The target was a DUF2591 domain-containing protein from Gammaproteobacteria.

Target sequence: MDNKDLIKLIKAVAEEQNYMVDNGDKKFSIDFDQWHSVAYEVSENSSGYIQANQWEYSHESDEWVLGRAVYSIRSPSDVIKFCSILINSRDIKAKR

The starting design was a helical minibinder of 90 residues: SEAERRARSLRMIGEFTQLARSKVKEAAKTLSAEEVNEIIVSVFSQAFKEVSEVSGGSVEIGLILIRKMRDVTREARARLEARDAAEALN

Modelled complex:
Amino acid sequence: MDNKDLIKLIKAVAEEQNYMVDNGDKKFSIDFDQWHSVAYEVSENSSGYIQANQWEYSHESDEWVLGRAVYSIRSPSDVIKFCSILINSRDIKAKR
Amino acid sequence: SEAERRARSLRMIGEFTQLARSKVKEAAKTLSAEEVNEIIVSVFSQAFKEVSEVSGGSVEIGLILIRKMRDVTREARARLEARDAAEALN
């Protein structure tokens, strides 16, 4: 599967789990709720693989900011790992 | 070609089956190899038929296989929990 297929698969899984998913082709957000309690930005990076950055609440700025990449998605194994996190959700964001 | 589609489908099923063994071991580390195989066979026995019957591409096949990955993880955990409950009664 190429990156275009992997992105579509991740979107389909997130939608099946009732995440909010925007319409971006190469960069898009996956949010379980409006407070980013389980939330990621998924993008294809300049190295040509998919990465997921987790949204984090900044107490310094009192706003949600995009954290560093927490997952690298380069293979079917990586897709399964990330989708399992989306499925098993709520407390996984604290453990990478 | 049809042969290329079938080869891709079999390759994807093979890859997901191997990953499923890893996920079952992670979810229930003390299950025997026999129990792991029973779970894999039970959940993936229908995957080849389901994949063969869809006319969709790799994404549709992938979604079917992701659901099977969820199912093996849930079954592995259920078996471990049942065994742990039985051991607690002894």

The site was largely helical and joined two stretches of the target, one at the N terminus and one beginning around P76. Nonpolar residues such as L9, V13, I80 and I87 lay alongside charged ones such as D5, K8 and E16. The binder met this surface with helix 1, through M12, F16 and L19, and with helix 3, through V59, I66, R67, M69 and R70.

All structures and outcomes here were computed, and none was checked by experiment. Each mutant was compared with its parent, the best design up to that point.

## G62L

Once G62L was introduced, the binder was predicted to hold the target more loosely. G62, in helix 3, had only grazed the target's L9. Leucine offered more nonpolar surface, but the mutant could not be placed reliably on the target, which left the cause uncertain. The glycine was retained.

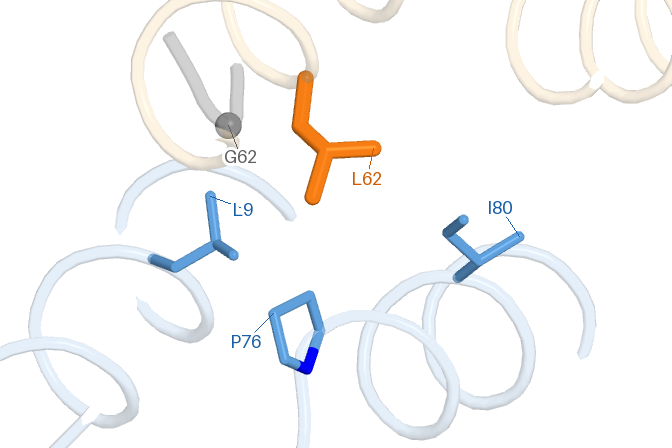
G62L is shown near the target's L9, P76 and I80, with the old residue in gray, the new in orange and the target's residues in blue. Each close-up shows one of several predicted models, with close polar atoms joined by dashes; a bond that most other predictions lack is treated as absent in the text.

## V59E and R67H

With V59E and R67H together, predicted affinity fell. In helix 3, V59 had rested against the target's D5, K8 and L9, while R67 had formed a salt bridge to its E16. Glutamate could have been repelled by D5, and histidine is short and mostly uncharged. No dependable complex emerged, and neither replacement could be singled out. Both were dropped.

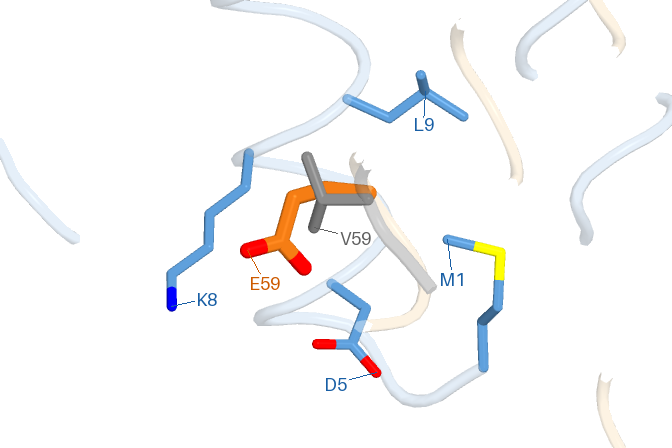
V59E is shown with the target's M1, D5, K8 and L9.

## E15R

For E15R, modelled binding got worse. The binder's E15, in helix 1, had lain at the margin of the interface, just brushing the target's P76. Reversing its charge left the binding mode uncertain, a result that so slight a contact did not explain. The parent stood.

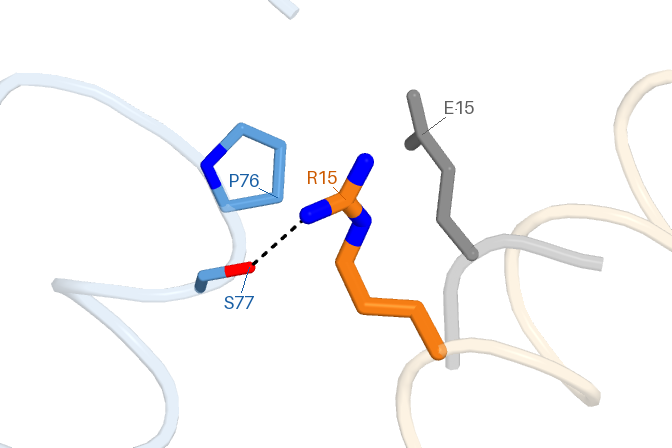
E15R is shown beside the target's P76 and S77.

## R67K

Swapping in R67K left a weaker predicted binder, with no well-defined position on the target. Lysine preserved the charge that had paired with the target's E16, so positive charge alone was evidently insufficient. The reach or flat guanidinium group of arginine may have mattered. Lysine was not kept.

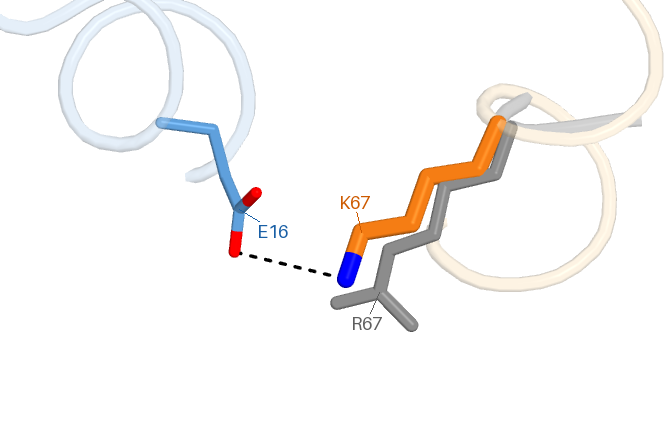
R67K is shown opposite the target's E16.

## R67Y

With tyrosine in place, the R67Y mutant was predicted to bind more tightly. The salt bridge disappeared, but Y67 lay against the target's E16 and I87 and hydrogen-bonded to its Q17. Nearby, the binder's L63 gained contact with the target's A12 and V13, while I66 lost V13. A broad ring with a polar tip apparently suited this mixed surface better than a charge did. This mutant became the parent.

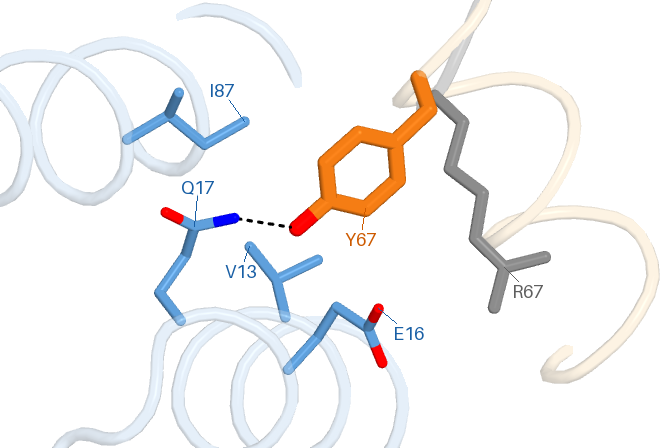
R67Y is shown among the target's V13, E16, Q17 and I87.

## R74Y

With R74Y, computed affinity stayed about where it was. R74, farther along helix 3, had formed a salt bridge to the target's D91, and tyrosine made a hydrogen bond to the same residue. One polar interaction seemed to substitute for the other, and the parent was unchanged.

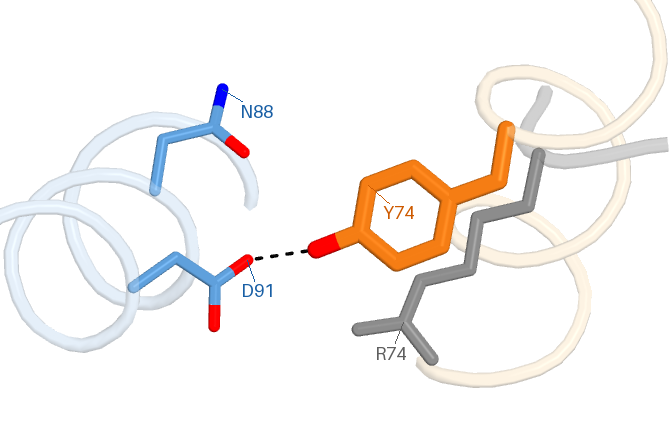
R74Y is shown near the target's N88 and D91.

## L63I

In the case of L63I, predicted binding got far worse, and no reliable complex was obtained. L63, in helix 3, had covered the target's A12 and V13. Isoleucine has the same volume but branches closer to the backbone, so the loss suggested that this small nonpolar patch was sensitive to shape. Leucine stayed.

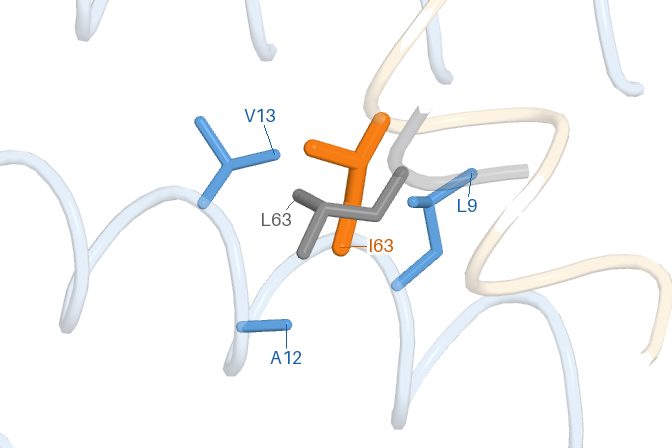
L63I is shown against the target's L9, A12 and V13.

## F16Y and G62A

Introducing F16Y and G62A gave a weaker binder in the model. Y16, in helix 1, still touched the target's I80, and A62 and V59 both gained contact with its L9. However, the binder's L19 lost the target's P76, L63 lost V13 and I66 lost I80. These scattered losses suggested a less snug fit, which could not be assigned to either replacement alone. Neither was carried forward.

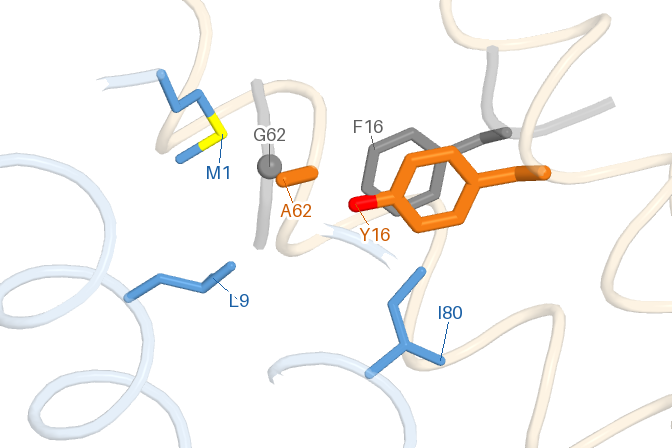
F16Y and G62A are shown with the target's M1, L9 and I80.

## L19F

Once L19F was made, the predicted hold on the target loosened. Phenylalanine at this helix 1 position met the same target residues as leucine, P76, S77 and I80, and the binder's V59 gained contact with L9. The contacts did not account for the decline, and the mutant was set aside.

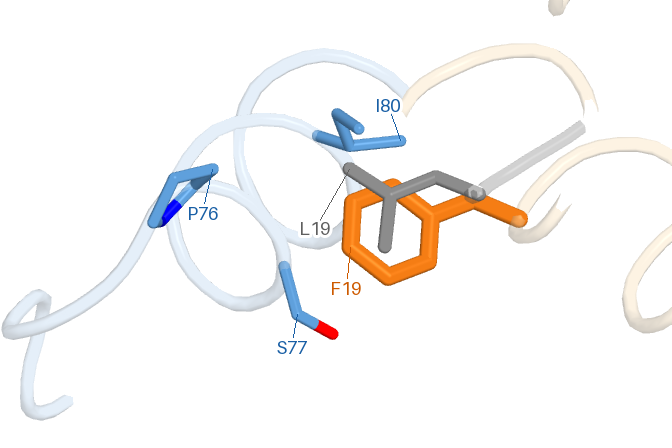
L19F is shown beside the target's P76, S77 and I80.

## R70K

With R70K, predicted affinity fell sharply. R70, in helix 3, had lain against the target's I87, whereas the lysine mutant found no convincing placement. Arginine can cover a nonpolar side chain with its stem and flat head, which the narrower lysine may have failed to do. Arginine was retained.

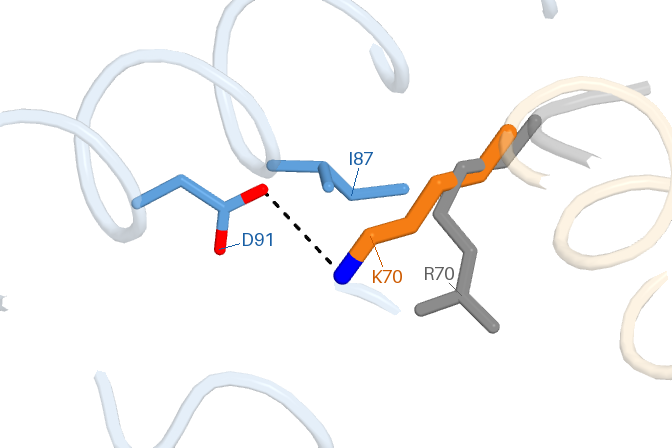
R70K is shown near the target's I87 and D91.

## V59Y

For V59Y, computed binding got much worse. In this parent, V59 sat against the target's D5 and K8 at the start of the binder's helix 3. The mutant's position on the target was unresolved, perhaps because the large ring could not fit where the helices approached each other. The replacement was discarded.

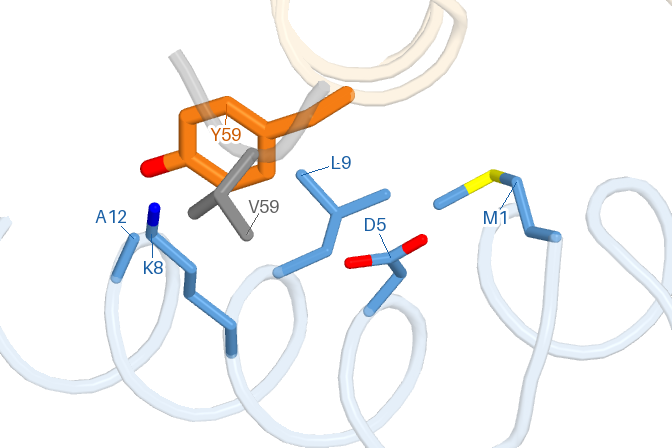
V59Y is shown with the target's M1, D5, K8, L9 and A12.

## I66F

Swapping in I66F left a far weaker predicted binder, without a trustworthy complex. I66 had bridged both stretches of the site, touching the target's L9, I80 and C83. Phenylalanine was also hydrophobic, but its rigid ring was probably too bulky for this central position. Isoleucine stayed.

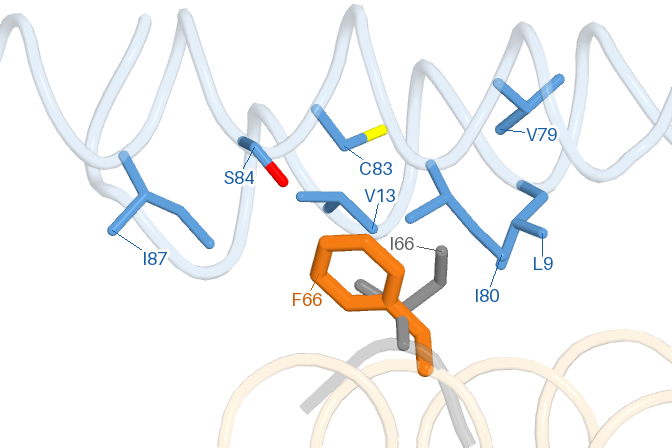
I66F is shown among the target's L9, V13, V79, I80, C83, S84 and I87.

## G62I

Once G62I was adopted, the binder was predicted to bind far more tightly. Where glycine had scarcely reached the target's L9, isoleucine engaged both L9 and M1, and the binder shifted on the site. In helix 1, F16 lost the target's I80, and L19 lost P76 and I80. Helix 2 took over, with V41 and F44 meeting I80 and N37 hydrogen-bonding to the target's S84.

Since leucine at position 62 had fared worse, albeit in the starting design, added bulk alone was an unlikely explanation. The branching of isoleucine, the presence of Y67, or both may have favored the new arrangement. This mutant became the parent.

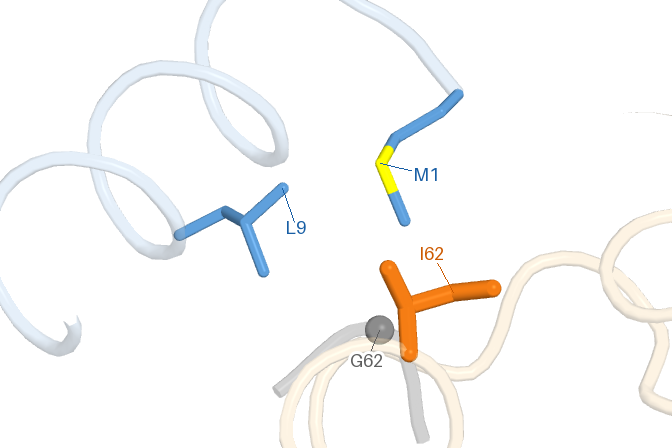
G62I is shown against the target's M1 and L9.

## R74Y in the I62 parent

With R74Y in this background, predicted affinity was again little changed. The salt bridge to the target's D91 gave way to a hydrogen bond to its Q17, and the binder's T73 gained contact with I87. Gains and losses apparently balanced, and the parent stood.

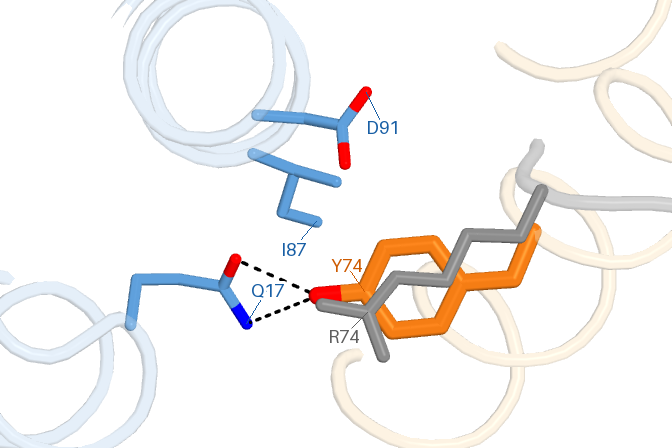
R74Y is shown with the target's Q17, I87 and D91.

## V59I

As for V59I, modelled binding stayed about the same. Valine had touched the target's M1, D5, K8 and L9. Isoleucine kept only D5 and K8, and the binder's F44 lost contact with I80. The extra carbon seemed to be tolerated but brought no advantage, so valine remained.

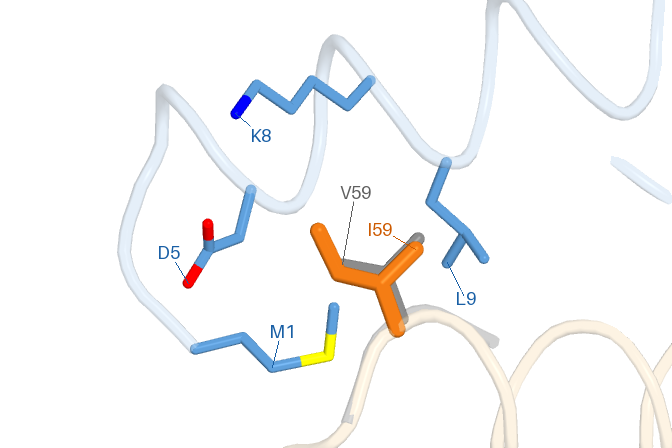
V59I is shown beside the target's M1, D5, K8 and L9.

## F48I and R74Y

Swapping in F48I and R74Y produced a stronger predicted binder. F48, in helix 2, had touched the target's M1, P76, V79 and I80, whereas isoleucine met only P76 and I80. The binder's S45 exchanged its packing against the target's S77 for a backbone hydrogen bond, while V41 lost I80 and K49 lost P76. As before, Y74 traded the target's D91 for Q17, and T73 reached I87.

R74Y alone had been neutral in this parent, which pointed to F48I, either by itself or in concert with Y74. The smaller side chain may have let helix 2 settle better. Both replacements were carried forward.

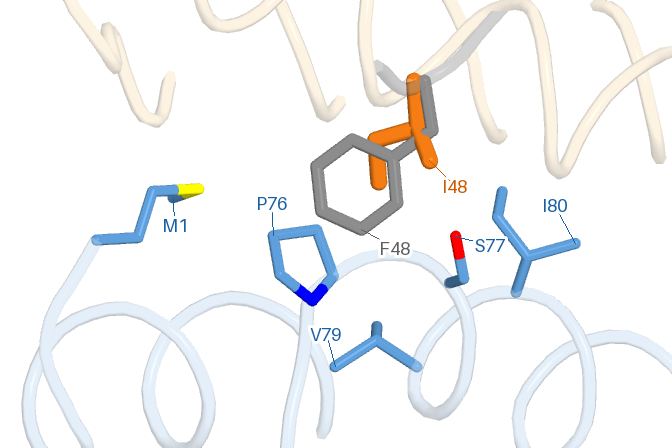
F48I is shown among the target's M1, P76, S77, V79 and I80.

## I66F and R70L

Once I66F and R70L were combined, the binder was predicted to bind far more loosely and could not be placed with confidence. I66 had touched the target's V13 and C83, while R70 had covered its I87 and now also formed a salt bridge to its E16. Leucine could not make that bridge, but I66F had already been very damaging in an earlier parent, so the share due to R70L was unknown. Both were dropped.

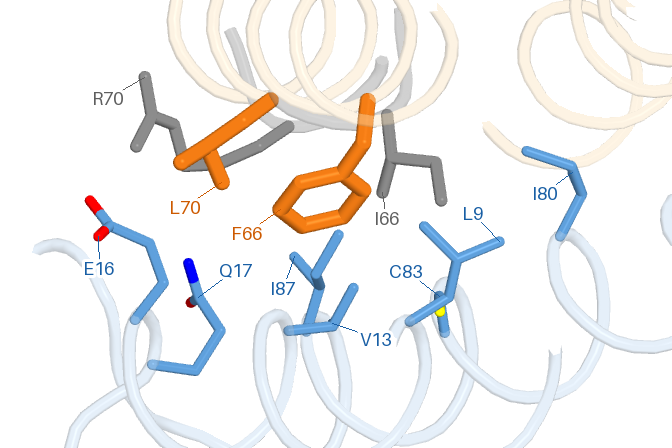
I66F and R70L are shown with the target's L9, V13, E16, Q17, I80, C83 and I87.

## M69R

With M69R, computed affinity dropped steeply, and the binding mode became uncertain. M69, in helix 3, had stretched across the target's I80, C83 and S84. Arginine probably brought a charge into a largely nonpolar region with no acidic partner to compensate. Methionine was kept.

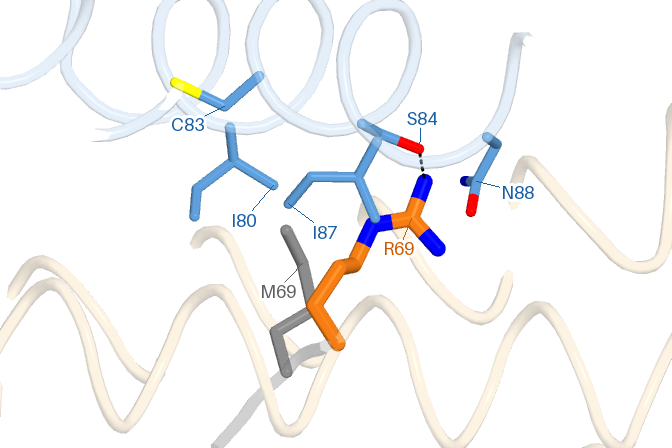
M69R is shown against the target's I80, C83, S84, I87 and N88.

## V41K

For V41K, predicted binding stayed roughly where it was. V41, in helix 2, had only skimmed the target's I80, K81 and S84, and lysine lay against S84. At this peripheral position the charged tip could presumably remain in water. The parent was retained.

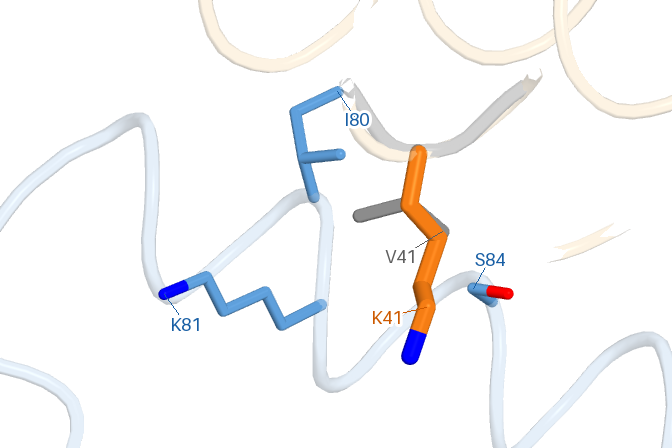
V41K is shown near the target's I80, K81 and S84.

## The resulting design

The best design carried F48I, G62I, R67Y and R74Y. It was predicted to bind far better than the starting design, through a confidently modelled interface on helices 2 and 3.

Final sequence: SEAERRARSLRMIGEFTQLARSKVKEAAKTLSAEEVNEIIVSVFSQAIKEVSEVSGGSVEIILILIYKMRDVTYEARARLEARDAAEALN

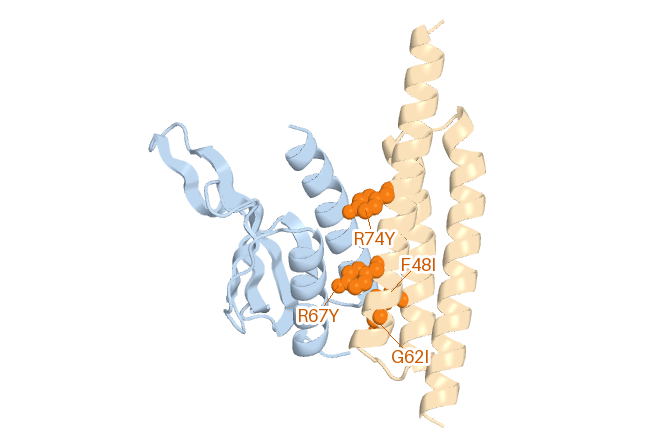
The final complex is shown with the target in pale blue, the binder in pale orange and the side chains that differ from the start as orange spheres.

## What the target asked of a binder

The predictions favored a closely fitted nonpolar core on helix 3. I62 met the target's M1 and L9, L63 its L9 and A12, I66 its V13 and C83, and M69 its I80, C83 and S84. Helix 2 completed the core, with F44 on the target's I80 and the compact I48 on its P76 and I80. Valine or isoleucine suited binder position 59.

Around this core, the predictions favored tyrosine at binder position 67, lying against the target's E16, and arginine at 70, pairing with E16 while covering I87. Position 74 accepted arginine or tyrosine, and 41 accepted valine or lysine. The binder's N37 hydrogen-bonded to the target's S84 and N88, and S45 to its S77, while R77 and E81 formed salt bridges to the target's D91 and K95. The value of these last polar contacts was not tested separately.

The predictions argued against aromatic rings at binder positions 59 and 66, arginine at 69, isoleucine at 63 and lysine at 67 or 70. In the earlier arrangement, leucine at 62, arginine at 15 and phenylalanine at 19 were also disfavored. Preserving charge or hydrophobicity was often insufficient, and side-chain shape appeared to matter more than the number of residues touched.